Q: What are the two sequences?

A: The target is a glutaredoxin domain-containing protein from an Opitutae bacterium, or possibly one domain of it: MSEEEGLPRRFAIFLRLNMVVPEMKEPILYVKQGCPWCVDALAYFEDKQIKLNVVDVRNDPRKMDELLAVSGQTLTPTLKNGDFVVADFDLQEFEQALSANPEEAEKLGF

The starting design is a 73-residue minibinder: DERRIVRRFRRELLRLRGRSVEVGIRFFRDFVEEEYRRIRRRGESDEEDEELMRRIKRIAHREWDEVYDEVFQ

Predicted structure:
Amino acid sequence: MSEEEGLPRRFAIFLRLNMVVPEMKEPILYVKQGCPWCVDALAYFEDKQIKLNVVDVRNDPRKMDELLAVSGQTLTPTLKNGDFVVADFDLQEFEQALSANPEEAEKLGF
Amino acid sequence: DERRIVRRFRRELLRLRGRSVEVGIRFFRDFVEEEYRRIRRRGESDEEDEELMRRIKRIAHREWDEVYDEVFQ
């Protein structure tokens, strides 16, 4: 019962294809419908022509769990780009984070 | 003081049941600014201005998220 008890090669390839995590489009901006600072953040990024994957976590437990895993908390807006995470920000805080992390600002398109 | 901020924010926000989210957002911003001025007027914090404003916003934001559906939906 050697190879037959293991996954068939074709099935293993199928599992990899079906388990392909969709290419995460980063940067990700986590938002909530009705969040006051999210309105400001969305307008800011649009004005700066920064491409974002906007993820609304209100009433979506899977996306809320993702936000919690990424940032350790559940407030929005929260931005993620690789290891760079700016949680629960207003625009002043966000611009301070960019100033403190110029390589991350460049990656985002600033 | 956090419990006082939470209780006042919740009480006033719940009075907005049935109003638009836009009314709620204006209240939220006004509340944060008013609470900041109240704390400064009373000398209740040694935090720098940005730090205090951030703490107030965070307290109010958490409460906003907890009661949002009850007030606006």

Q: Where do they meet?

A: The site centers on the target's K32–C35 loop and the helix carrying P36, W37 and D40, flanked by its R58, L75, D88 and E93. The binder approaches with its second and third helices. All structures and binding effects here are computed estimates, with no experimental test behind them. Each mutant is compared with the reference, the best design so far, which is initially the starting design.

Q: What does K57W do?

A: It is predicted to impair binding. In the binder's third helix, K57 lies against target W37 and forms a salt bridge with target D90. Tryptophan offers more packing surface but no positive charge, which may be the problem. The mutant cannot be placed reliably on the target.

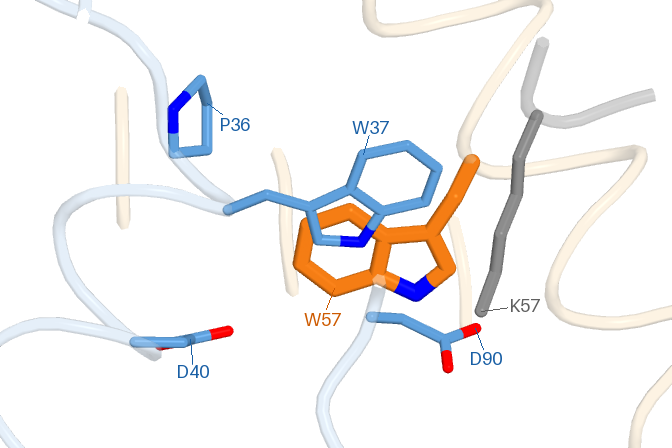
K57W is shown near target W37 and D90, with the old side chain gray, the new one orange and target residues blue. Throughout, dashed lines are the polar contacts of just the one model drawn; the text goes by what most predictions agree on, which may be fewer bonds.

Q: And D65N?

A: That mutant is a poorer predicted binder. Binder D65, also in the third helix, pairs with the target's K32 and R58. Asparagine keeps the shape but cannot make salt bridges, so charge probably matters here. The new pose is uncertain.

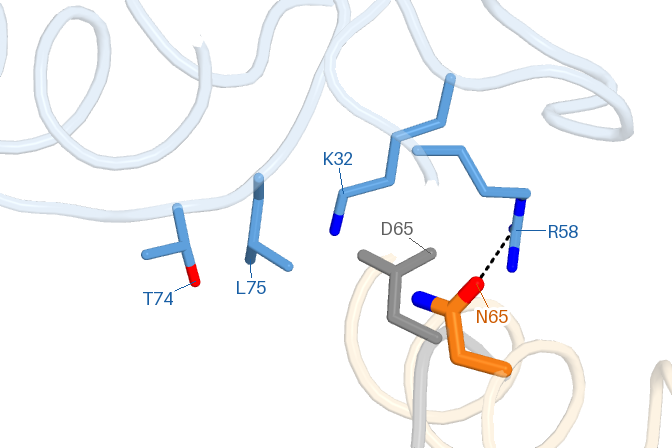
D65N is shown with target K32, R58 and L75.

Q: What about R58A, on the binder?

A: It is computed to be unfavorable. This third-helix arginine forms a salt bridge with target D88. Alanine has neither the reach nor the charge for that, a likely reason, though no dependable pose emerges.

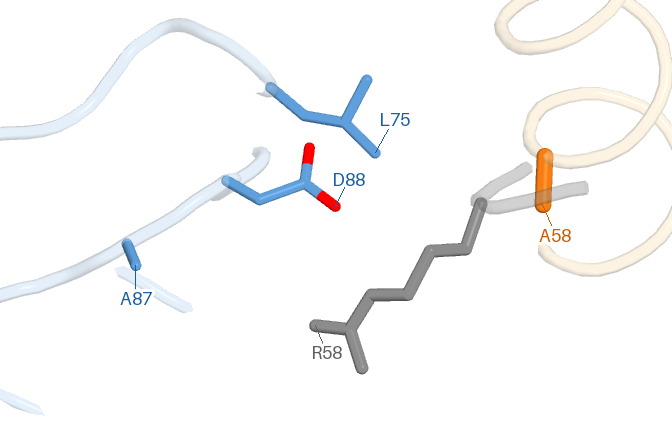
Binder R58A is shown with target L75, A87 and D88.

Q: How does R54E fare?

A: It is predicted to impair binding. One helical turn earlier, binder R54 pairs with target E93. Glutamate would put like charges together, although the mutant's placement is too uncertain to confirm repulsion.

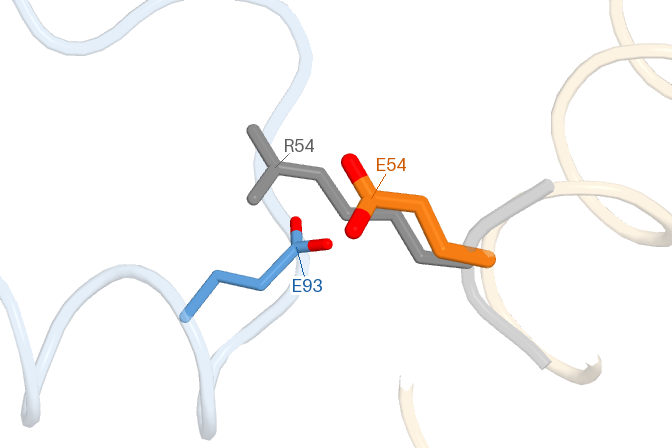
R54E is shown with target E93.

Q: What does R19E do?

A: It gives a better predicted binder and becomes the reference. Position 19 lies in a binder loop, and neither side chain touches the target consistently, so contacts do not explain the gain. The charge reversal might help the binder's own electrostatics.

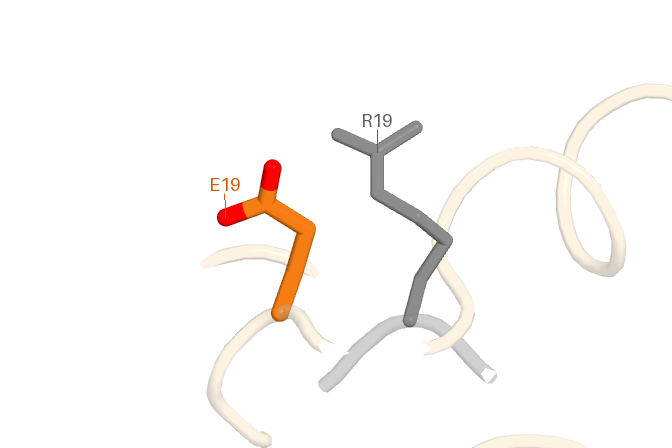
R19E is shown with no target residue close enough to draw.

Q: And E63I?

A: It is computed to be strongly unfavorable. Binder E63 sits in the third helix with no persistent target contact, and the mutant has no trustworthy pose. Contacts offer no explanation, but branched isoleucine might disturb a helix that carries much of the interface.

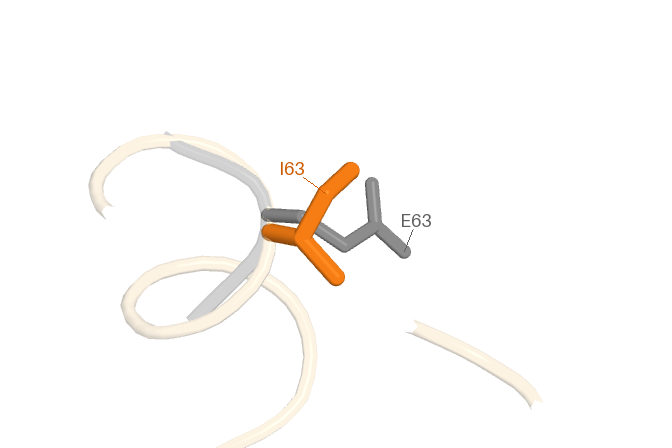
E63I is shown laid onto the earlier design's pose, with no target residue close enough to draw.

Q: What about R54E+K57T+Y68F?

A: The result is a much poorer predicted binder, with an unresolved pose. These third-helix substitutions remove the charges that pair with target E93 and D90, along with the hydroxyl of binder Y68, which rests on target G34 and R58. R54E is unfavorable alone in the starting design, but the shares of the other two cannot be separated.

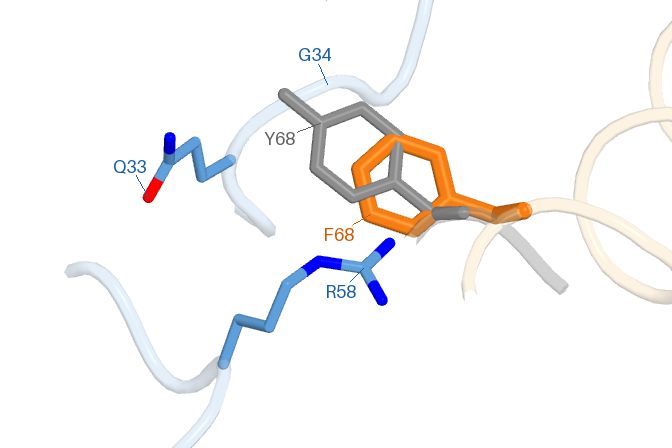
Y68F is shown with target Q33, G34 and R58.

Q: How does H61S fare?

A: It is predicted to impair binding. Binder H61, in the third helix, packs against target W37 and hydrogen-bonds to the backbone of target T76. Serine is probably too short to do both jobs, though its contacts cannot be modeled with confidence.

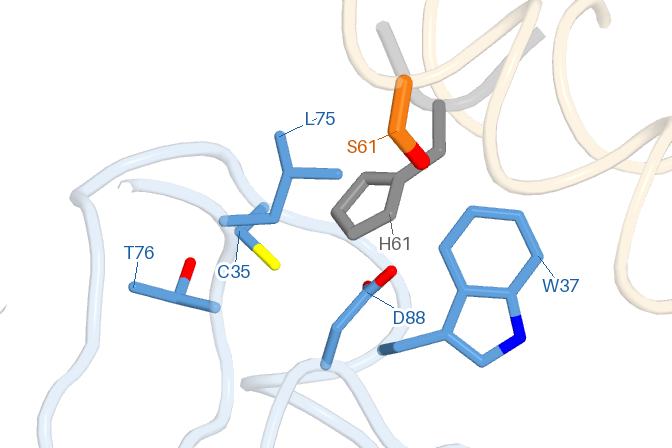
H61S is shown with target W37, T76 and D88.

Q: What does R54Y do?

A: It is predicted to impair binding severely, and the pose becomes uncertain. Tyrosine cannot replace the binder arginine's salt bridge with target E93. Since both neutral and negative replacements fare badly, this version of the interface seems to favor a positive charge there.

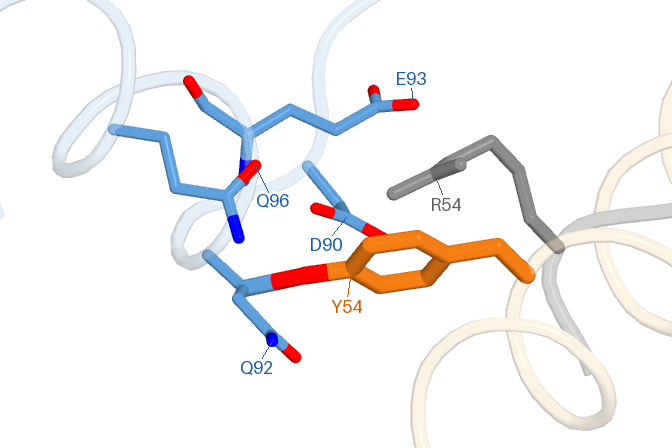
R54Y is shown with target D90, Q92, E93 and Q96.

Q: And Y68K?

A: This is computed to be strongly unfavorable. The ring of binder Y68 covers target G34 and R58. Lysine would give up that flat surface and bring a positive charge near the target's arginine. Both are plausible costs, but there is no reliable pose to check.

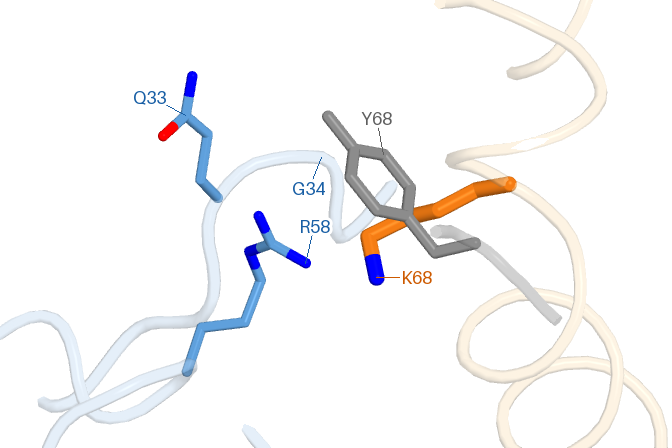
Y68K is shown with target Q33, G34 and R58.

Q: What about F28M?

A: It makes a poorer predicted binder. F28, in the binder's second helix, rests on target P36. Aromatic rings stack well against proline, and flexible methionine may cover it less effectively. The mutant's position on the target is unclear.

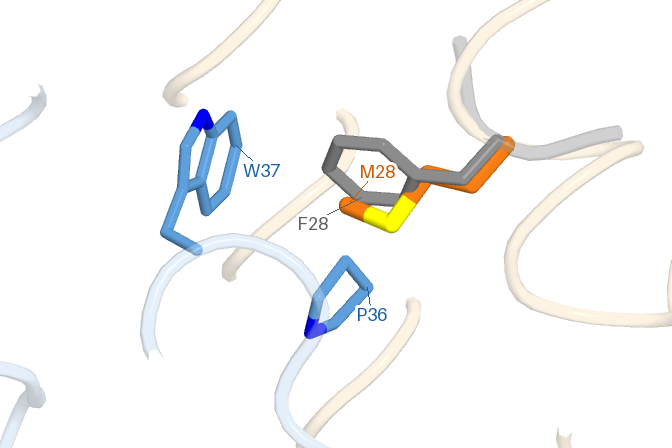
F28M is shown with target P36 and W37.

Q: How does R29A fare?

A: It is computed to be unfavorable. Binder R29 forms a salt bridge with target D40, whereas alanine makes no lasting contact. Neighboring F28 also loses its packing on target P36, suggesting that a side chain reaching the target here helps seat the second helix.

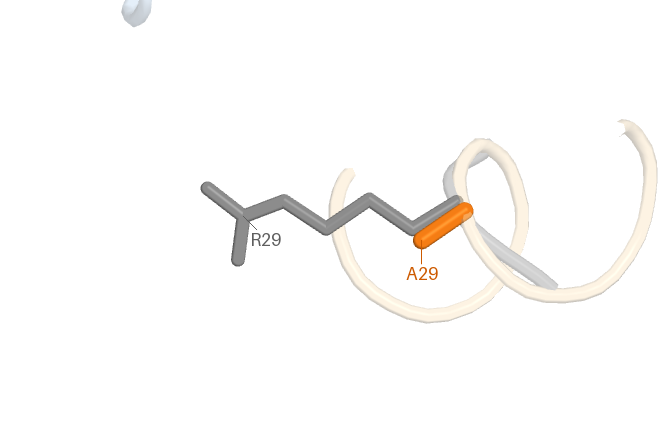
R29A is shown with the old binder laid onto the new pose and no target residue close enough to draw.

Q: What does A60L+W64Y+E66R do?

A: It yields a much better predicted binder and becomes the reference, keeping R19E. All three positions are in the third helix, but only 64 touches the target consistently. Tyrosine preserves tryptophan's hydrogen bond to the target G34 backbone and its packing on P36, while giving up packing on G34. Binder I25 now rests on G34, and binder H61 gains a hydrogen bond to target D88. The smaller ring may let the helices settle closer, though this mutant alone cannot assign credit.

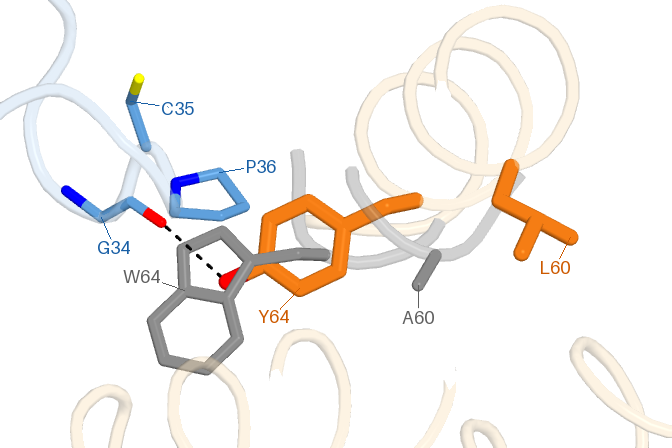
W64Y and A60L are shown with target G34, C35 and P36.

Q: And Y64F?

A: It is predicted to impair binding. Phenylalanine still packs on target P36 but lacks the hydroxyl that bonds to the G34 backbone, which is the likely cost. Binder V21 also leaves G34, and binder R62 replaces D65 against target L75.

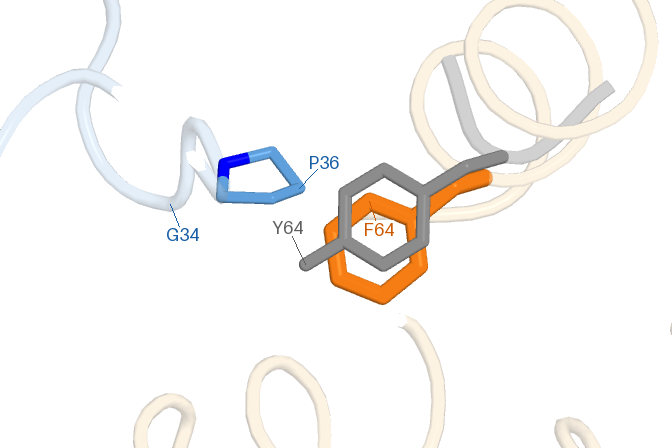
Y64F is shown with target G34 and P36.

Q: What about R29Y?

A: It is computed to be favorable and joins the reference. In the preceding design, binder R29 bonds to the target P36 backbone and pairs with D40. Tyrosine keeps the backbone bond, hydrogen-bonds to D40 and adds packing on P36. Taken with R29A, this suggests that reach and hydrogen bonding matter more than charge.

Elsewhere, binder R58 gains contacts with target W37, E93 and the D88 backbone. The binder's F28, K57 and H61 lose contacts with target W37, D90 and L75, respectively.

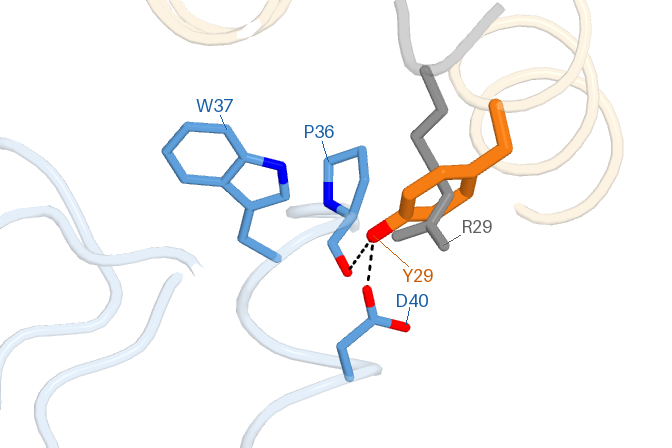
R29Y is shown with target P36, W37 and D40.

Q: How does Y64W fare?

A: Restoring tryptophan makes a much poorer predicted binder. It still bonds to the target G34 backbone and packs on P36, so the difference seems to lie in its surroundings. Binder I25 leaves G34, while binder R58 and H61 lose their packing and backbone bond, respectively, with target W37. Binder F28 and K57 return to W37, and K57 to D90. The larger ring probably shifts how the binder sits, which supports a role for W64Y in the earlier gain.

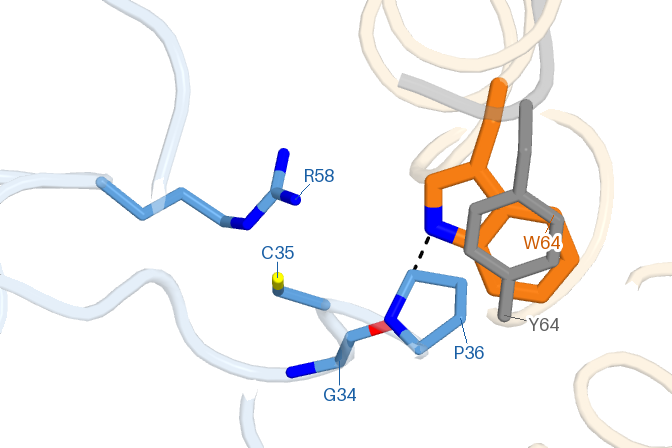
Y64W is shown with target G34, C35, P36 and R58.

Q: What does V23D+G24F+D30N do?

A: The combination is predicted to impair binding. None of these second-helix positions holds a target contact before or after. Yet binder V21 leaves target G34, and binder R58 and H61 lose contacts with target W37 as F28 and K57 move onto it. An indirect shift seems likely, but no single substitution can be blamed.

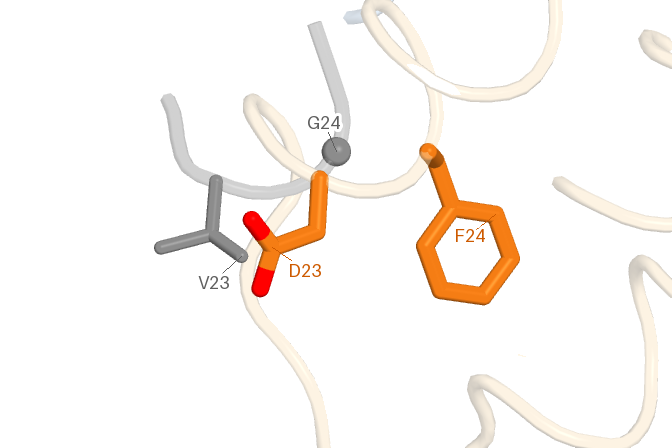
V23D and G24F are shown with no target residue close enough to draw.

Q: And E22D?

A: It is computed to be about neutral, so the reference keeps E22. Shortening this second-helix side chain preserves its charge, and neither version engages the target consistently.

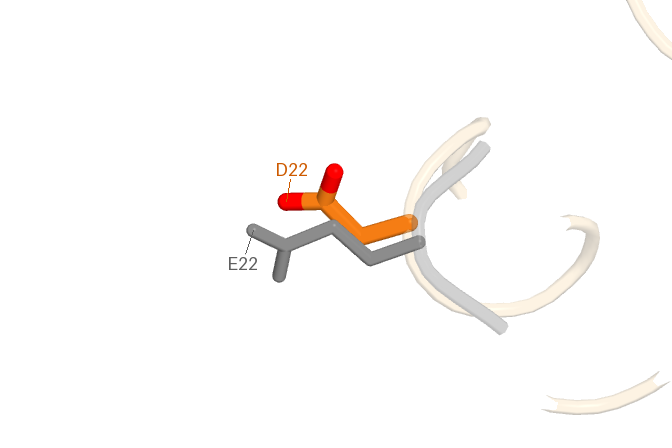
E22D is shown with no target residue close enough to draw.

Q: What about R58Q, on the binder?

A: It is computed to be unfavorable. The arginine now packs on target W37, bonds to the D88 backbone and forms salt bridges with D88 and E93. Glutamine manages only a hydrogen bond to D88 and packing on target L75. Binder H61 also loses its hold on target P36 and W37. Binder R54 takes over E93, and F28 and K57 meet W37, apparently without compensating. As with alanine, the loss of length and charge probably matters.

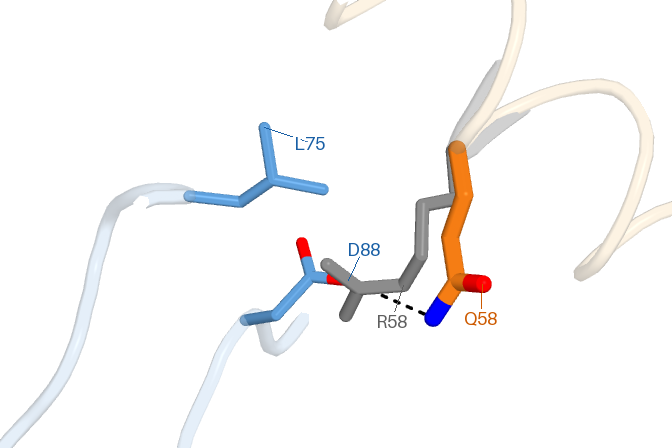
Binder R58Q is shown near target L75 and D88, with the old binder laid onto the new pose.

Q: Which design is best overall?

A: The one carrying R19E+R29Y+A60L+W64Y+E66R, a much better predicted binder than the start, with a confidently modeled interface: DERRIVRRFRRELLRLRGESVEVGIRFFYDFVEEEYRRIRRRGESDEEDEELMRRIKRILHREYDRVYDEVFQ

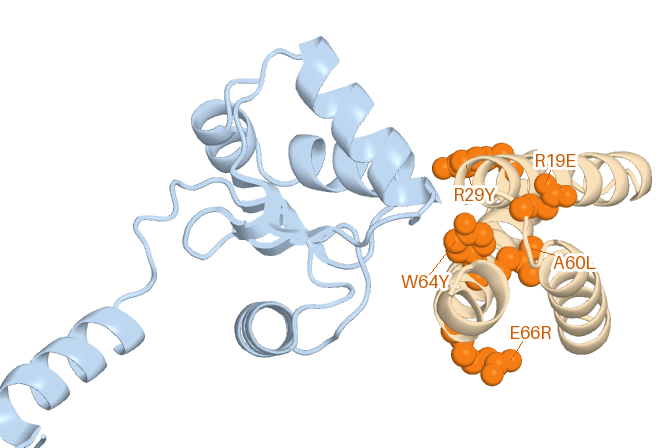
The final complex is shown with the target pale blue, the binder pale orange and side chains that differ from the start as orange spheres.

Q: What does this target want from a binder?

A: The predictions favor close packing around target G34 and P36, supplied by binder V21, I25, F28, Y29, Y64 and Y68. Aromatic rings suit binder positions 28 and 68. Tyrosine suits 29 and 64, combining packing with hydrogen bonds, and at 64 it outperforms both tryptophan and phenylalanine. Histidine at 61 fits against target W37.

Around that center, they favor complementary charges: binder R58 facing target D88 and E93, and binder D65 facing target K32. Binder R62 also pairs with D88, though it is never varied. Binder R54 and K57 appear useful early on but make no steady contacts in the final design.

The predictions disfavor neutralizing or reversing those charges, truncating binder positions 29 or 61, and putting lysine at 68. They also caution against treating positions without target contacts as free to change, since R19E helps and E63I hurts badly in the models.